# Walking a Small Binder Across a Mixed Greasy and Charged Surface

The target is a histidine kinase/HSP90-like ATPase domain-containing protein from Actinomycetes; the chain shown may be one domain of it. The binder is an 88-residue minibinder.

Target sequence: MELVRAVPDTAKVRRWAESLLSDLVEDDLVDVLLVVTELAANVFDHALFPARLKLRMSAEPCVVSIVAEDASPDLPQLKPSSTESVRSRGLVLVDQLSEQWGTVRRAVGKSVWAVMRCTATP

Starting binder sequence: MSEEERIELMKEFFRFLKEKLDEETRRGIVFDFEYDFETGEGYYYILFLNPGARESFIKLYREDPDEFETYRKAFELDDEEFLEALEQ

Predicted complex (target, then binder):
Amino acid sequence: MELVRAVPDTAKVRRWAESLLSDLVEDDLVDVLLVVTELAANVFDHALFPARLKLRMSAEPCVVSIVAEDASPDLPQLKPSSTESVRSRGLVLVDQLSEQWGTVRRAVGKSVWAVMRCTATP
Amino acid sequence: MSEEERIELMKEFFRFLKEKLDEETRRGIVFDFEYDFETGEGYYYILFLNPGARESFIKLYREDPDEFETYRKAFELDDEEFLEALEQ
């Protein structure tokens, strides 16, 4: 298991997701990408490898599921603290923009997930 | 193939399925995309939520294997049981 923190590159993850989801209505795409960016930032800040971002796209109904997984056992919290307040503000944004979100403790590490309803372009 | 080319093939395949399969069948087909934070590589999967969706997909594959072979390069369809069913 690698213990070195990943180089911060949330812009690359965001561009990857944007390319995959470019057919969403613009307002929905913006919201999904904001959630992707916040979850990716959480992975880069205090996460351990292996770490993955997972997207699942369902067309009927239009739903985008976003899952960020890493090897860290520490579950994120909504309440800010001095050092953690930026990450907590990110989860406030996730809570505001997603239909539902949550965390799941895994045998090794954790998952943070969000479900976003969307509108597909005609 | 480049990552951009792979993504464009996936989007073409998604549009192809929307044109060829009815809404009820498409509800049983989902696309999973994974991004590995360490390597920066993407992985792309097709999942079948019910047997009817899988059967319709296999039928479509058998009717136009050349077009599907193009899309296969973009997706992880390395399911040995699925591939064996296509040969029978």

Structures and outcomes alike were computed, not measured: every "better" or "worse" below is a model's prediction, and no binding was tested.

The site combines two kinds of surface. One is greasy: the target's Val13, Trp16 and Leu20 lie on one helix, Val43 and Phe44 on another. The other is charged: Arg52, Lys54 and Arg56 lie on a strand, with Asp23 and Glu60 in nearby loops. In the starting design, the binder's first strand ran alongside that target strand, with backbone hydrogen bonds from Phe31, Phe33 and Tyr35 to the target's Met57, Leu55 and Leu53. Binder Phe37 sat among Val13, Val43 and Phe44, while helices 1 and 2 covered the edges.

Each step tested one or more swaps on the parent sequence, meaning the best design so far. A swap was carried forward only if its step ranked better.

## 1. M10F/Y35L

The first step changed helix 1 at position 10 and strand 1 at position 35. Predicted binding was improved, so both swaps entered the parent sequence. Met10 had touched the target's Leu20, and Phe10 did the same. Tyr35 had lain against Lys12, Val13 and Trp16; Leu35 gave up Lys12 but kept the other two, along with the backbone hydrogen bond to Leu53. A purely nonpolar side chain may suit this greasy patch better, though the two swaps were not separated.

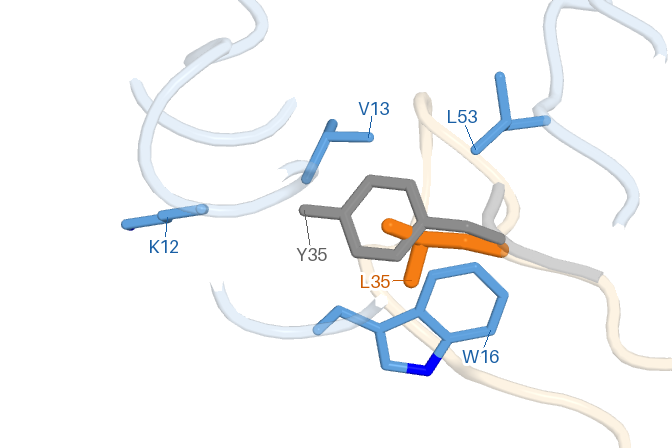
Y35L beside the target's Lys12, Val13, Trp16 and Leu53, with the old side chain gray, the new one orange and target residues blue. These views use one predicted model apiece and draw its polar contacts as dashes; the text counts only contacts that most of the models share.

## 2. I7M/F10E/R26E/D32S

Four swaps were made together: two in helix 1, one in helix 2 and one in strand 1. The result ranked worse, and the parent sequence stood. Met7 and Glu10 lost their predecessors' contacts with the target's Leu20. Arg26 had formed a salt bridge with Glu60, whereas Glu26 placed a second negative charge near it. Ser32 kept a hydrogen bond to Arg56 but not Asp32's salt bridge. The binder also shifted in the model. Mismatched charge probably contributed, but no single swap can be blamed.

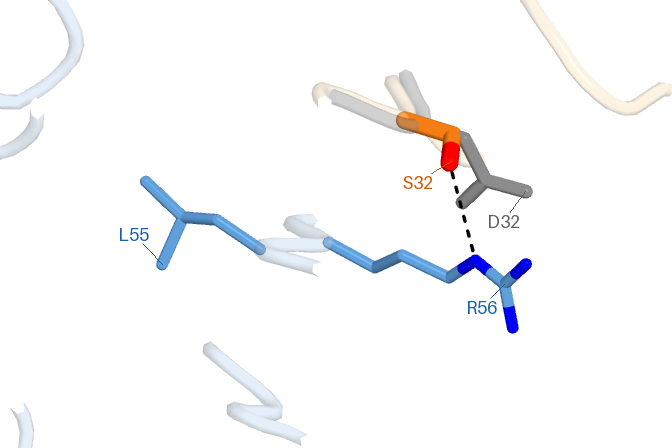
D32S in strand 1, with the target's Leu55 and Arg56.

## 3. E23W/F33H

This step altered helix 2 at position 23 and the middle of strand 1 at position 33. It was computed to be unfavorable and was not kept. Trp23 stayed against the target's Glu60 and gained a hydrogen bond to it. His33 held its backbone hydrogen bond to Leu55 and still met Trp16 and Leu20, but its side chain exchanged Leu55 for Met57. Histidine is more polar than phenylalanine, which may be a poor match for such nonpolar neighbors.

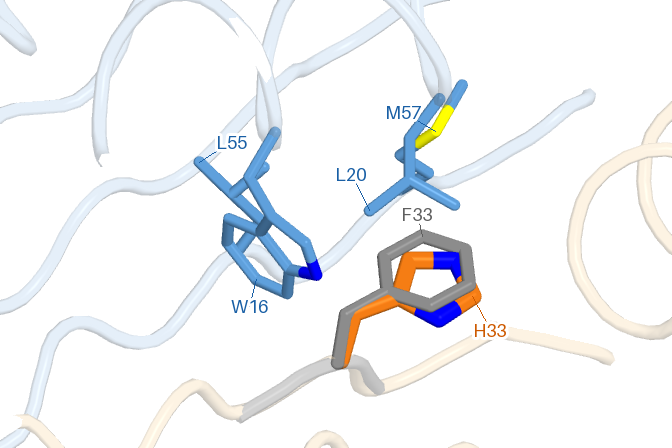
F33H among the target's Trp16, Leu20, Leu55 and Met57.

## 4. R27F

A single swap in helix 2 replaced a positive side chain with an aromatic one. By the model, the variant was less likely to bind, and Arg27 remained. Arg27 had rested against the target's Glu60; Phe27 touched both Glu60 and Pro61. So the contact area did not vanish, but a positive charge beside an acidic residue did, which is a reasonable explanation for the drop.

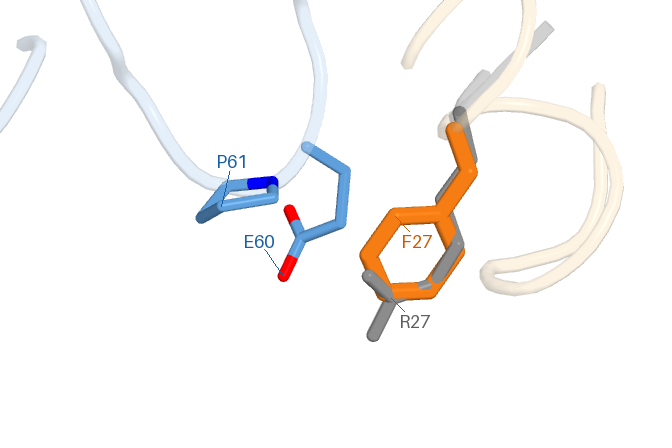
R27F next to the target's Glu60 and Pro61.

## 5. R26Q/Y44V

Here helix 2 changed at position 26 and strand 2 at position 44. Predicted binding was reduced, leaving the parent sequence as it was. Gln26 lost the salt bridge to the target's Glu60 and made only slight contact there. Tyr44 had hydrogen-bonded to Trp16 and leaned on Leu20; Val44 reached neither steadily. Both swaps removed polar interactions, so the pair cannot show which mattered more.

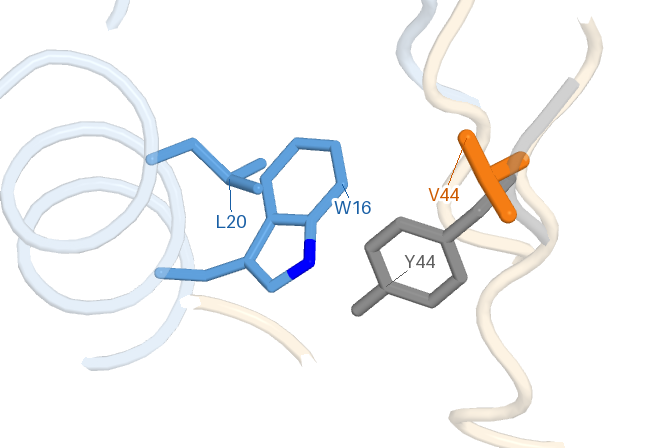
Y44V in strand 2, with the target's Trp16 and Leu20.

## 6. K18Q

Only position 18, in helix 1, was swapped. Predicted binding was essentially unchanged, and the parent sequence kept Lys18. The lysine side chain had hydrogen-bonded to the backbone of the target's Thr121. Gln18 lost that bond and made only a faint contact with Ala59. The hydrogen bond therefore seems to have counted for little in the prediction.

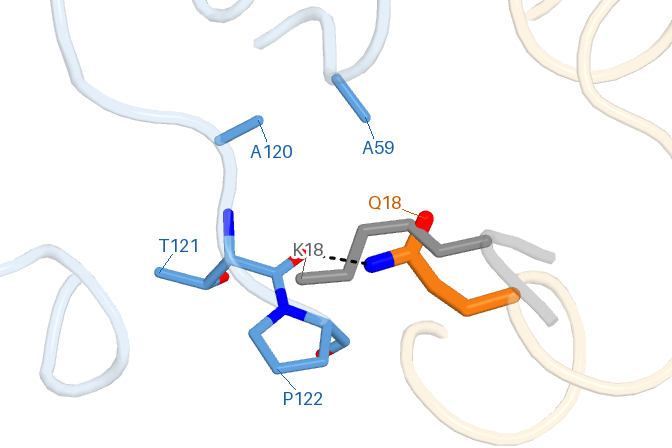
K18Q near the target's Ala59, Ala120, Thr121 and Pro122.

## 7. I7L/R15F/F37E/L47Q

Four swaps covered two helix 1 positions, the loop after strand 1, and strand 2. The combination ranked far worse and was dropped. The model could not place it reliably, so its new contacts cannot be read. In the parent sequence, Ile7 met the target's Ser19 and Leu20, Arg15 paired with Asp23, and Leu47 lay only loosely near Arg56. Phe37 filled a pocket including Val13, Val43 and Phe44. Putting a negative charge there is a plausible problem, though not an isolated one.

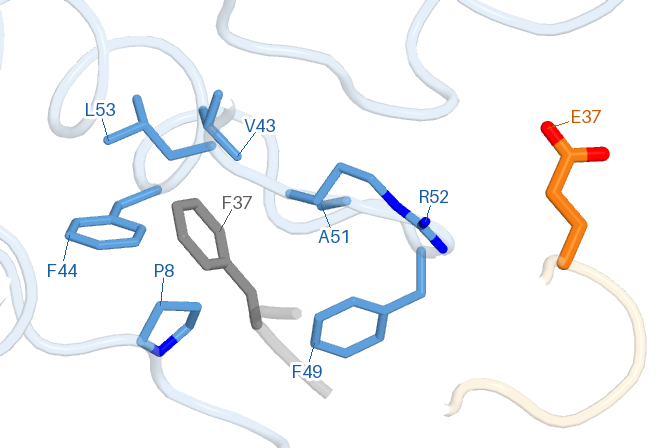
F37E laid onto the earlier design's pose, beside the target's Pro8, Val43, Phe44, Phe49, Ala51, Arg52 and Leu53.

## 8. F14L/D36V/F37W/E38M

This group touched helix 1 and three consecutive positions at the end of strand 1 and in its loop. It was computed to be strongly unfavorable, and none of it was kept. Leu14 lost most of Phe14's contact with the target's Met57 and Ala59. Trp37 still met Val13, Val43 and Phe44, but no longer Pro8, Arg52 or Leu53. Asp36 had paired with Arg52 and Glu38 with Arg5; Val36 and Met38 could do neither. Losing two negative charges beside two arginines may explain much of the fall.

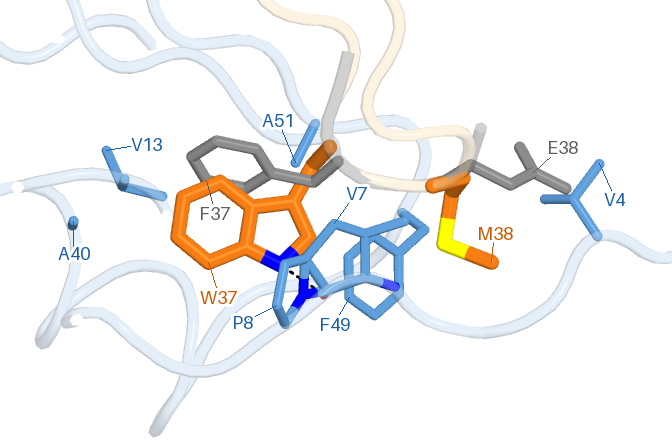
F37W and E38M around the target's Val4, Val7, Pro8, Val13, Ala40, Phe49 and Ala51.

## 9. D36M/E38L

Two neighboring acidic residues became nonpolar. The design ranked far worse, and the parent sequence kept both acids. Met36 lay against the target's Arg52 without the salt bridge Asp36 had made. Leu38 lost Glu38's salt bridge to Arg5 and most of its contact with Phe49. As nonpolar side chains cannot balance an arginine's charge, the pair's loss fits a charge effect, but the two contributions remain unresolved.

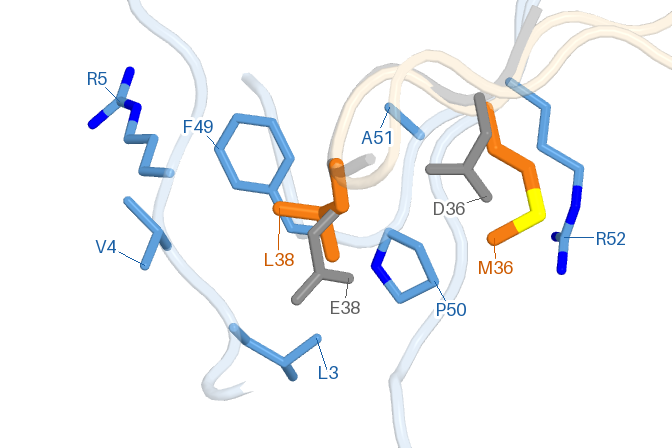
E38L and D36M with the target's Leu3, Val4, Arg5, Phe49, Pro50, Ala51 and Arg52.

## 10. Y44V

Valine was tried at position 44 in strand 2, this time alone. The swap made the design less likely to bind, by the model, so Tyr44 stayed. Val44 had no steady contact with the target, losing the hydrogen bond to Trp16 and the packing against Leu20. Valine is smaller and cannot form a side-chain hydrogen bond, which matches both losses. This result belongs to Y44V itself.

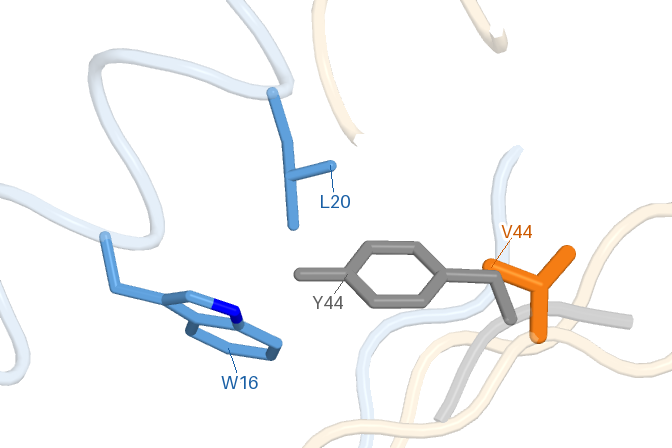
Y44V as a lone swap, facing the target's Trp16 and Leu20.

## 11. F14R/K18R/F33V/Y44Q

Two helix 1 swaps were combined with one in each strand. Predicted binding was improved, and all four joined the parent sequence. Arg14 still touched the target's Met57 and gained a side-chain hydrogen bond to the backbone of Leu20. Val33 kept Trp16, Leu20 and Leu55, plus its backbone hydrogen bond, and added Met57. Gln44 lost the bond to Trp16 and only grazed Leu20; Arg18 made slight contacts. The new polar reach of Arg14 may have helped offset those losses, but credit belongs to the group.

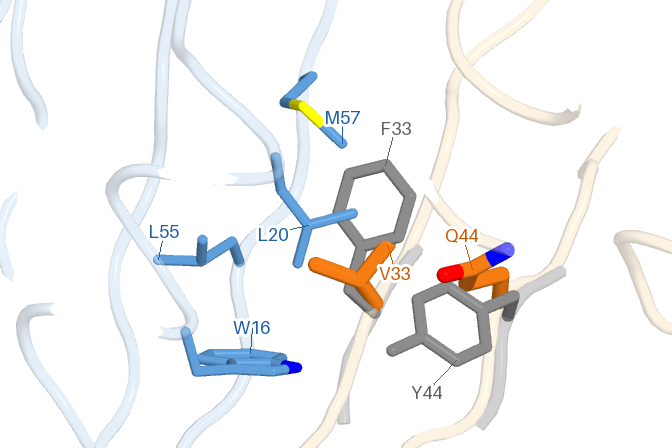
F33V and Y44Q with the target's Trp16, Leu20, Leu55 and Met57.

## 12. I7L/V30W

Helix 1 changed at position 7 and strand 1 at position 30. The pair ranked worse and was set aside. Leu7 kept the target's Leu20 but lost Ser19. Trp30 touched Arg56 and Ser58, just as Val30 had, so its extra bulk brought no new partner. Nearby, Val33 lost Leu55 and Leu35 lost Val13. The larger side chain may have fitted poorly, though the contacts do not settle it.

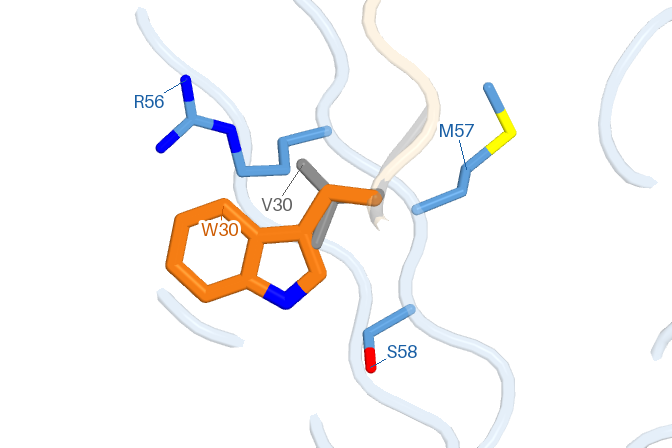
V30W beside the target's Arg56, Met57 and Ser58.

## 13. E3Q

One swap near the start of helix 1 exchanged an acid for its neutral counterpart. It was computed to be favorable, and Gln3 entered the parent sequence. Glu3 had no steady contact with the target at this stage; Gln3 made a slight one with Trp16. Because the swap stood alone, the gain is its own, but so faint a contact hardly explains it.

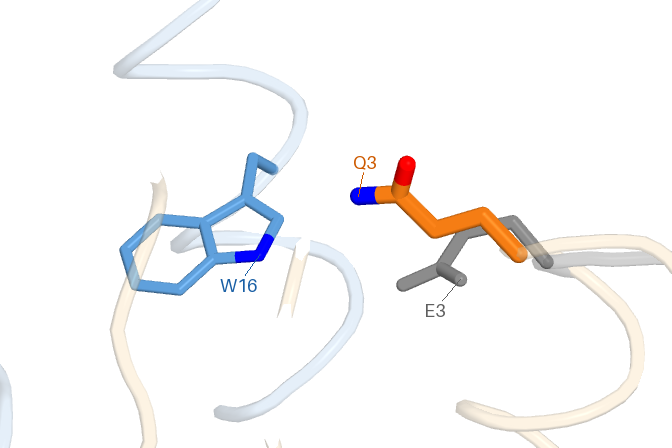
E3Q near the target's Trp16.

## 14. I7L/V33L

Two nonpolar residues, one in helix 1 and one in strand 1, were each replaced by leucine. The variant ranked far worse, so Ile7 and Val33 remained. Leu7 again lost the target's Ser19. Leu33 kept its backbone hydrogen bond and most neighbors but not Met57, while Leu35 and Phe37 both lost Val7. Leucine's greater size at position 33 may have disturbed a close fit, but the pair leaves that unproven.

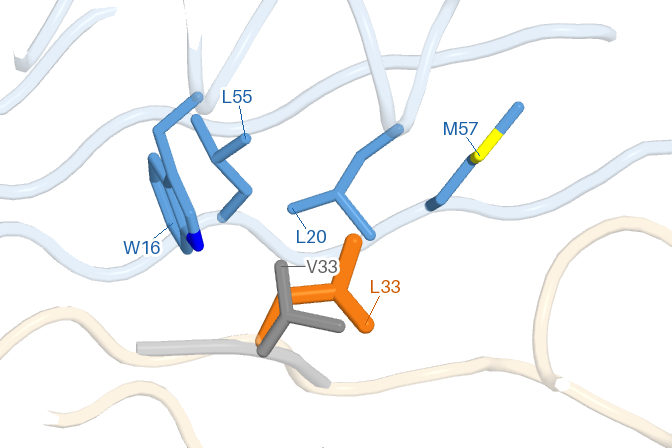
V33L among the target's Trp16, Leu20, Leu55 and Met57.

## 15. F10H/E23Y/E34L/E38N

Swaps in both helices, strand 1 and its loop were tested together. Predicted binding was greatly reduced, and the parent sequence stood. No reliable placement emerged, so only the old contacts are informative. Phe10 had lightly touched the target's Leu20 and Met57, and Glu23 sat beside Glu60. Glu34 paired with Arg52 and lay along Lys54; Glu38 held Ala6 through its backbone and met Phe49. Removing Glu34's negative charge from this basic stretch is one likely cost.

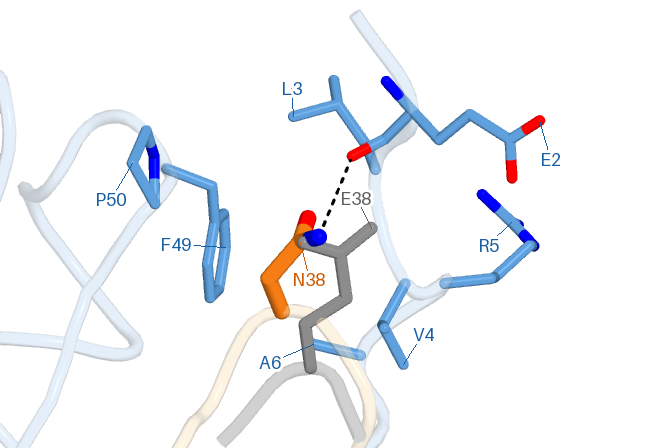
E38N near the target's Glu2, Leu3, Val4, Arg5, Ala6, Phe49 and Pro50.

## 16. D32E/G42A

One swap lengthened an acid in strand 1; the other added a methyl group in strand 2. Together they ranked worse and were not adopted. Glu32 kept the salt bridge to the target's Arg56 and also reached Lys54. Ala42 only brushed Trp16. Yet Phe31 lost Met57, and Val33 lost Leu55 and Met57. Keeping the charge was evidently not enough; the longer side chain may have unsettled its neighbors, if G42A did not.

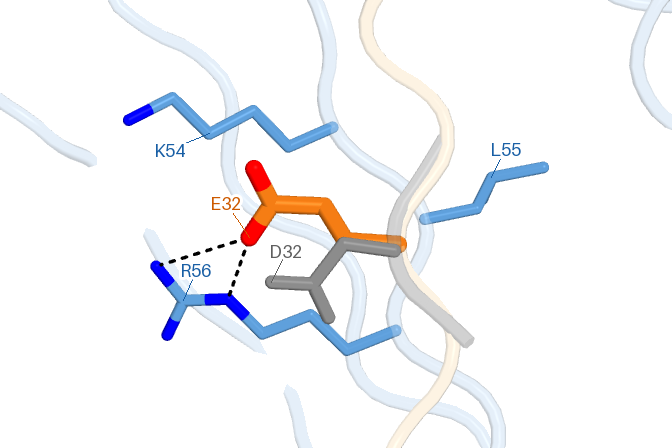
D32E with the target's Lys54, Leu55 and Arg56.

## 17. F10V/K11R/E23P/R54E

This step changed two adjacent helix 1 positions, one in helix 2 and one in helix 3. It was far less likely to bind, by the model, and was rejected. Val10 rested on the target's Leu20. Arg11 kept its hydrogen bond to the backbone of Ser19 but lost the one to Ser22. Pro23 still touched Glu60, and position 54 had no steady contact before or after. Val33 and Leu35 each lost a partner. These modest changes do not explain so large a drop.

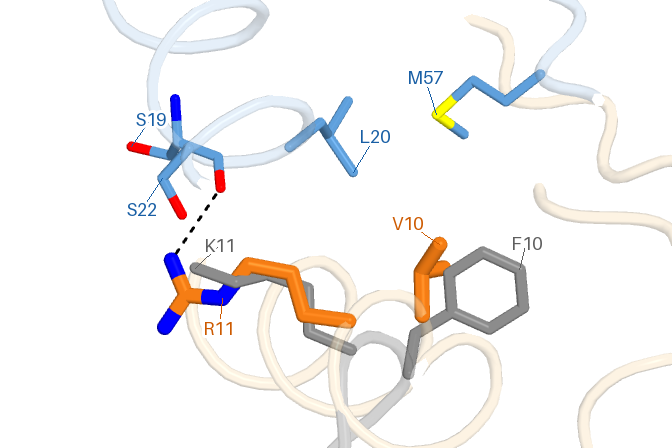
K11R and F10V around the target's Ser19, Leu20, Ser22 and Met57.

## 18. R14F/Q44N

Position 14 returned to phenylalanine, and position 44 received a shorter amide. The design ranked far worse, so Arg14 and Gln44 stayed. Arg14 had hydrogen-bonded to the backbone of the target's Leu20 and paired with Asp23; Phe14 met only Ala59. Residue 44 lacked steady contact either way. Losing a positive charge opposite Asp23 is the clearest likely cause, though Q44N was not tested separately.

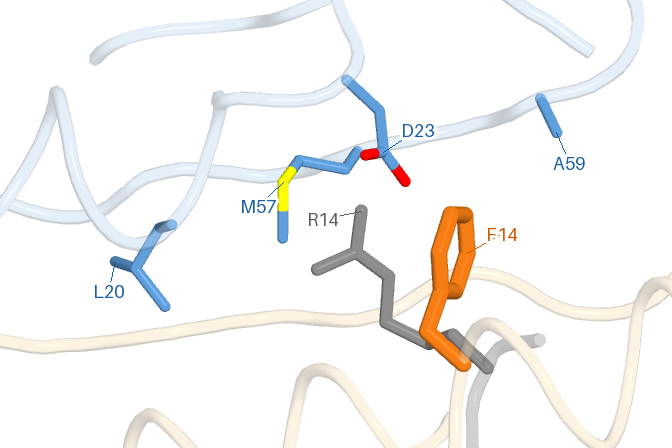
R14F with the target's Leu20, Asp23, Met57 and Ala59.

## 19. K11R/F37L

Helix 1 changed at position 11 and the loop at position 37. Predicted binding was reduced, and neither swap was carried forward. Arg11 kept both hydrogen bonds, to Ser19's backbone and to Ser22, but lost the target's Leu20. Leu37 still met Val43 and Phe44 but lost Val7 and Val13, along with backbone hydrogen bonds to Ala6 and Val7. A smaller, non-aromatic side chain may fill this pocket less well.

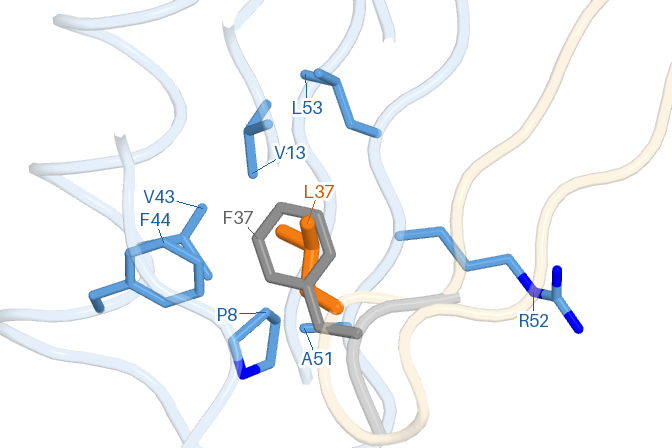
F37L beside the target's Pro8, Val13, Val43, Phe44, Ala51, Arg52 and Leu53.

## The best design

The overall best was the parent sequence from step 13, carrying E3Q, M10F, F14R, K18R, F33V, Y35L and Y44Q. It ranked far better than the start, with a confidently modelled interface.

Final binder sequence: MSQEERIELFKEFRRFLREKLDEETRRGIVFDVELDFETGEGYQYILFLNPGARESFIKLYREDPDEFETYRKAFELDDEEFLEALEQ

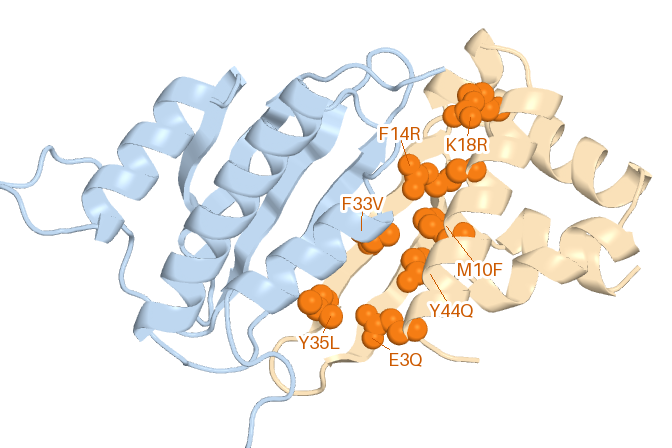
The whole final complex, with the target pale blue, the binder pale orange and side chains that differ from the start shown as orange spheres.

## What this target wants from a binder

The predictions favor a strand whose backbone pairs with the target's Leu53, Leu55 and Met57, and whose side chains match what each one faces. Toward the greasy patch, they favor compact nonpolar residues: valine at 33 and leucine at 35. Phenylalanine at 37 looks like the anchor, since glutamate, tryptophan and leucine all appeared in losing steps, though never alone.

Toward Arg52, Lys54 and Arg56, acids at 32, 34 and 36 are favored. Replacing them always accompanied a loss, and even D32E did not help. Glu38 also looks worth keeping.

On the helices, the predictions favor isoleucine at 7, lysine at 11 and arginine at 14, near Asp23. Arginine at 27 has firmer support, because R27F lost on its own; Arg26 also suits Glu60. Position 18 is forgiving, and E3Q helped alone for reasons the contacts leave unclear. At 44, valine was unfavorable alone, while glutamine was accepted only within a group.

What to avoid, then, is negative charge in the Phe37 pocket, nonpolar replacements for the acids facing arginines, and extra bulk along the strand without new contacts. Most of these lessons come from combined swaps, so single-swap tests would sharpen them, and only experiment can show whether the design binds.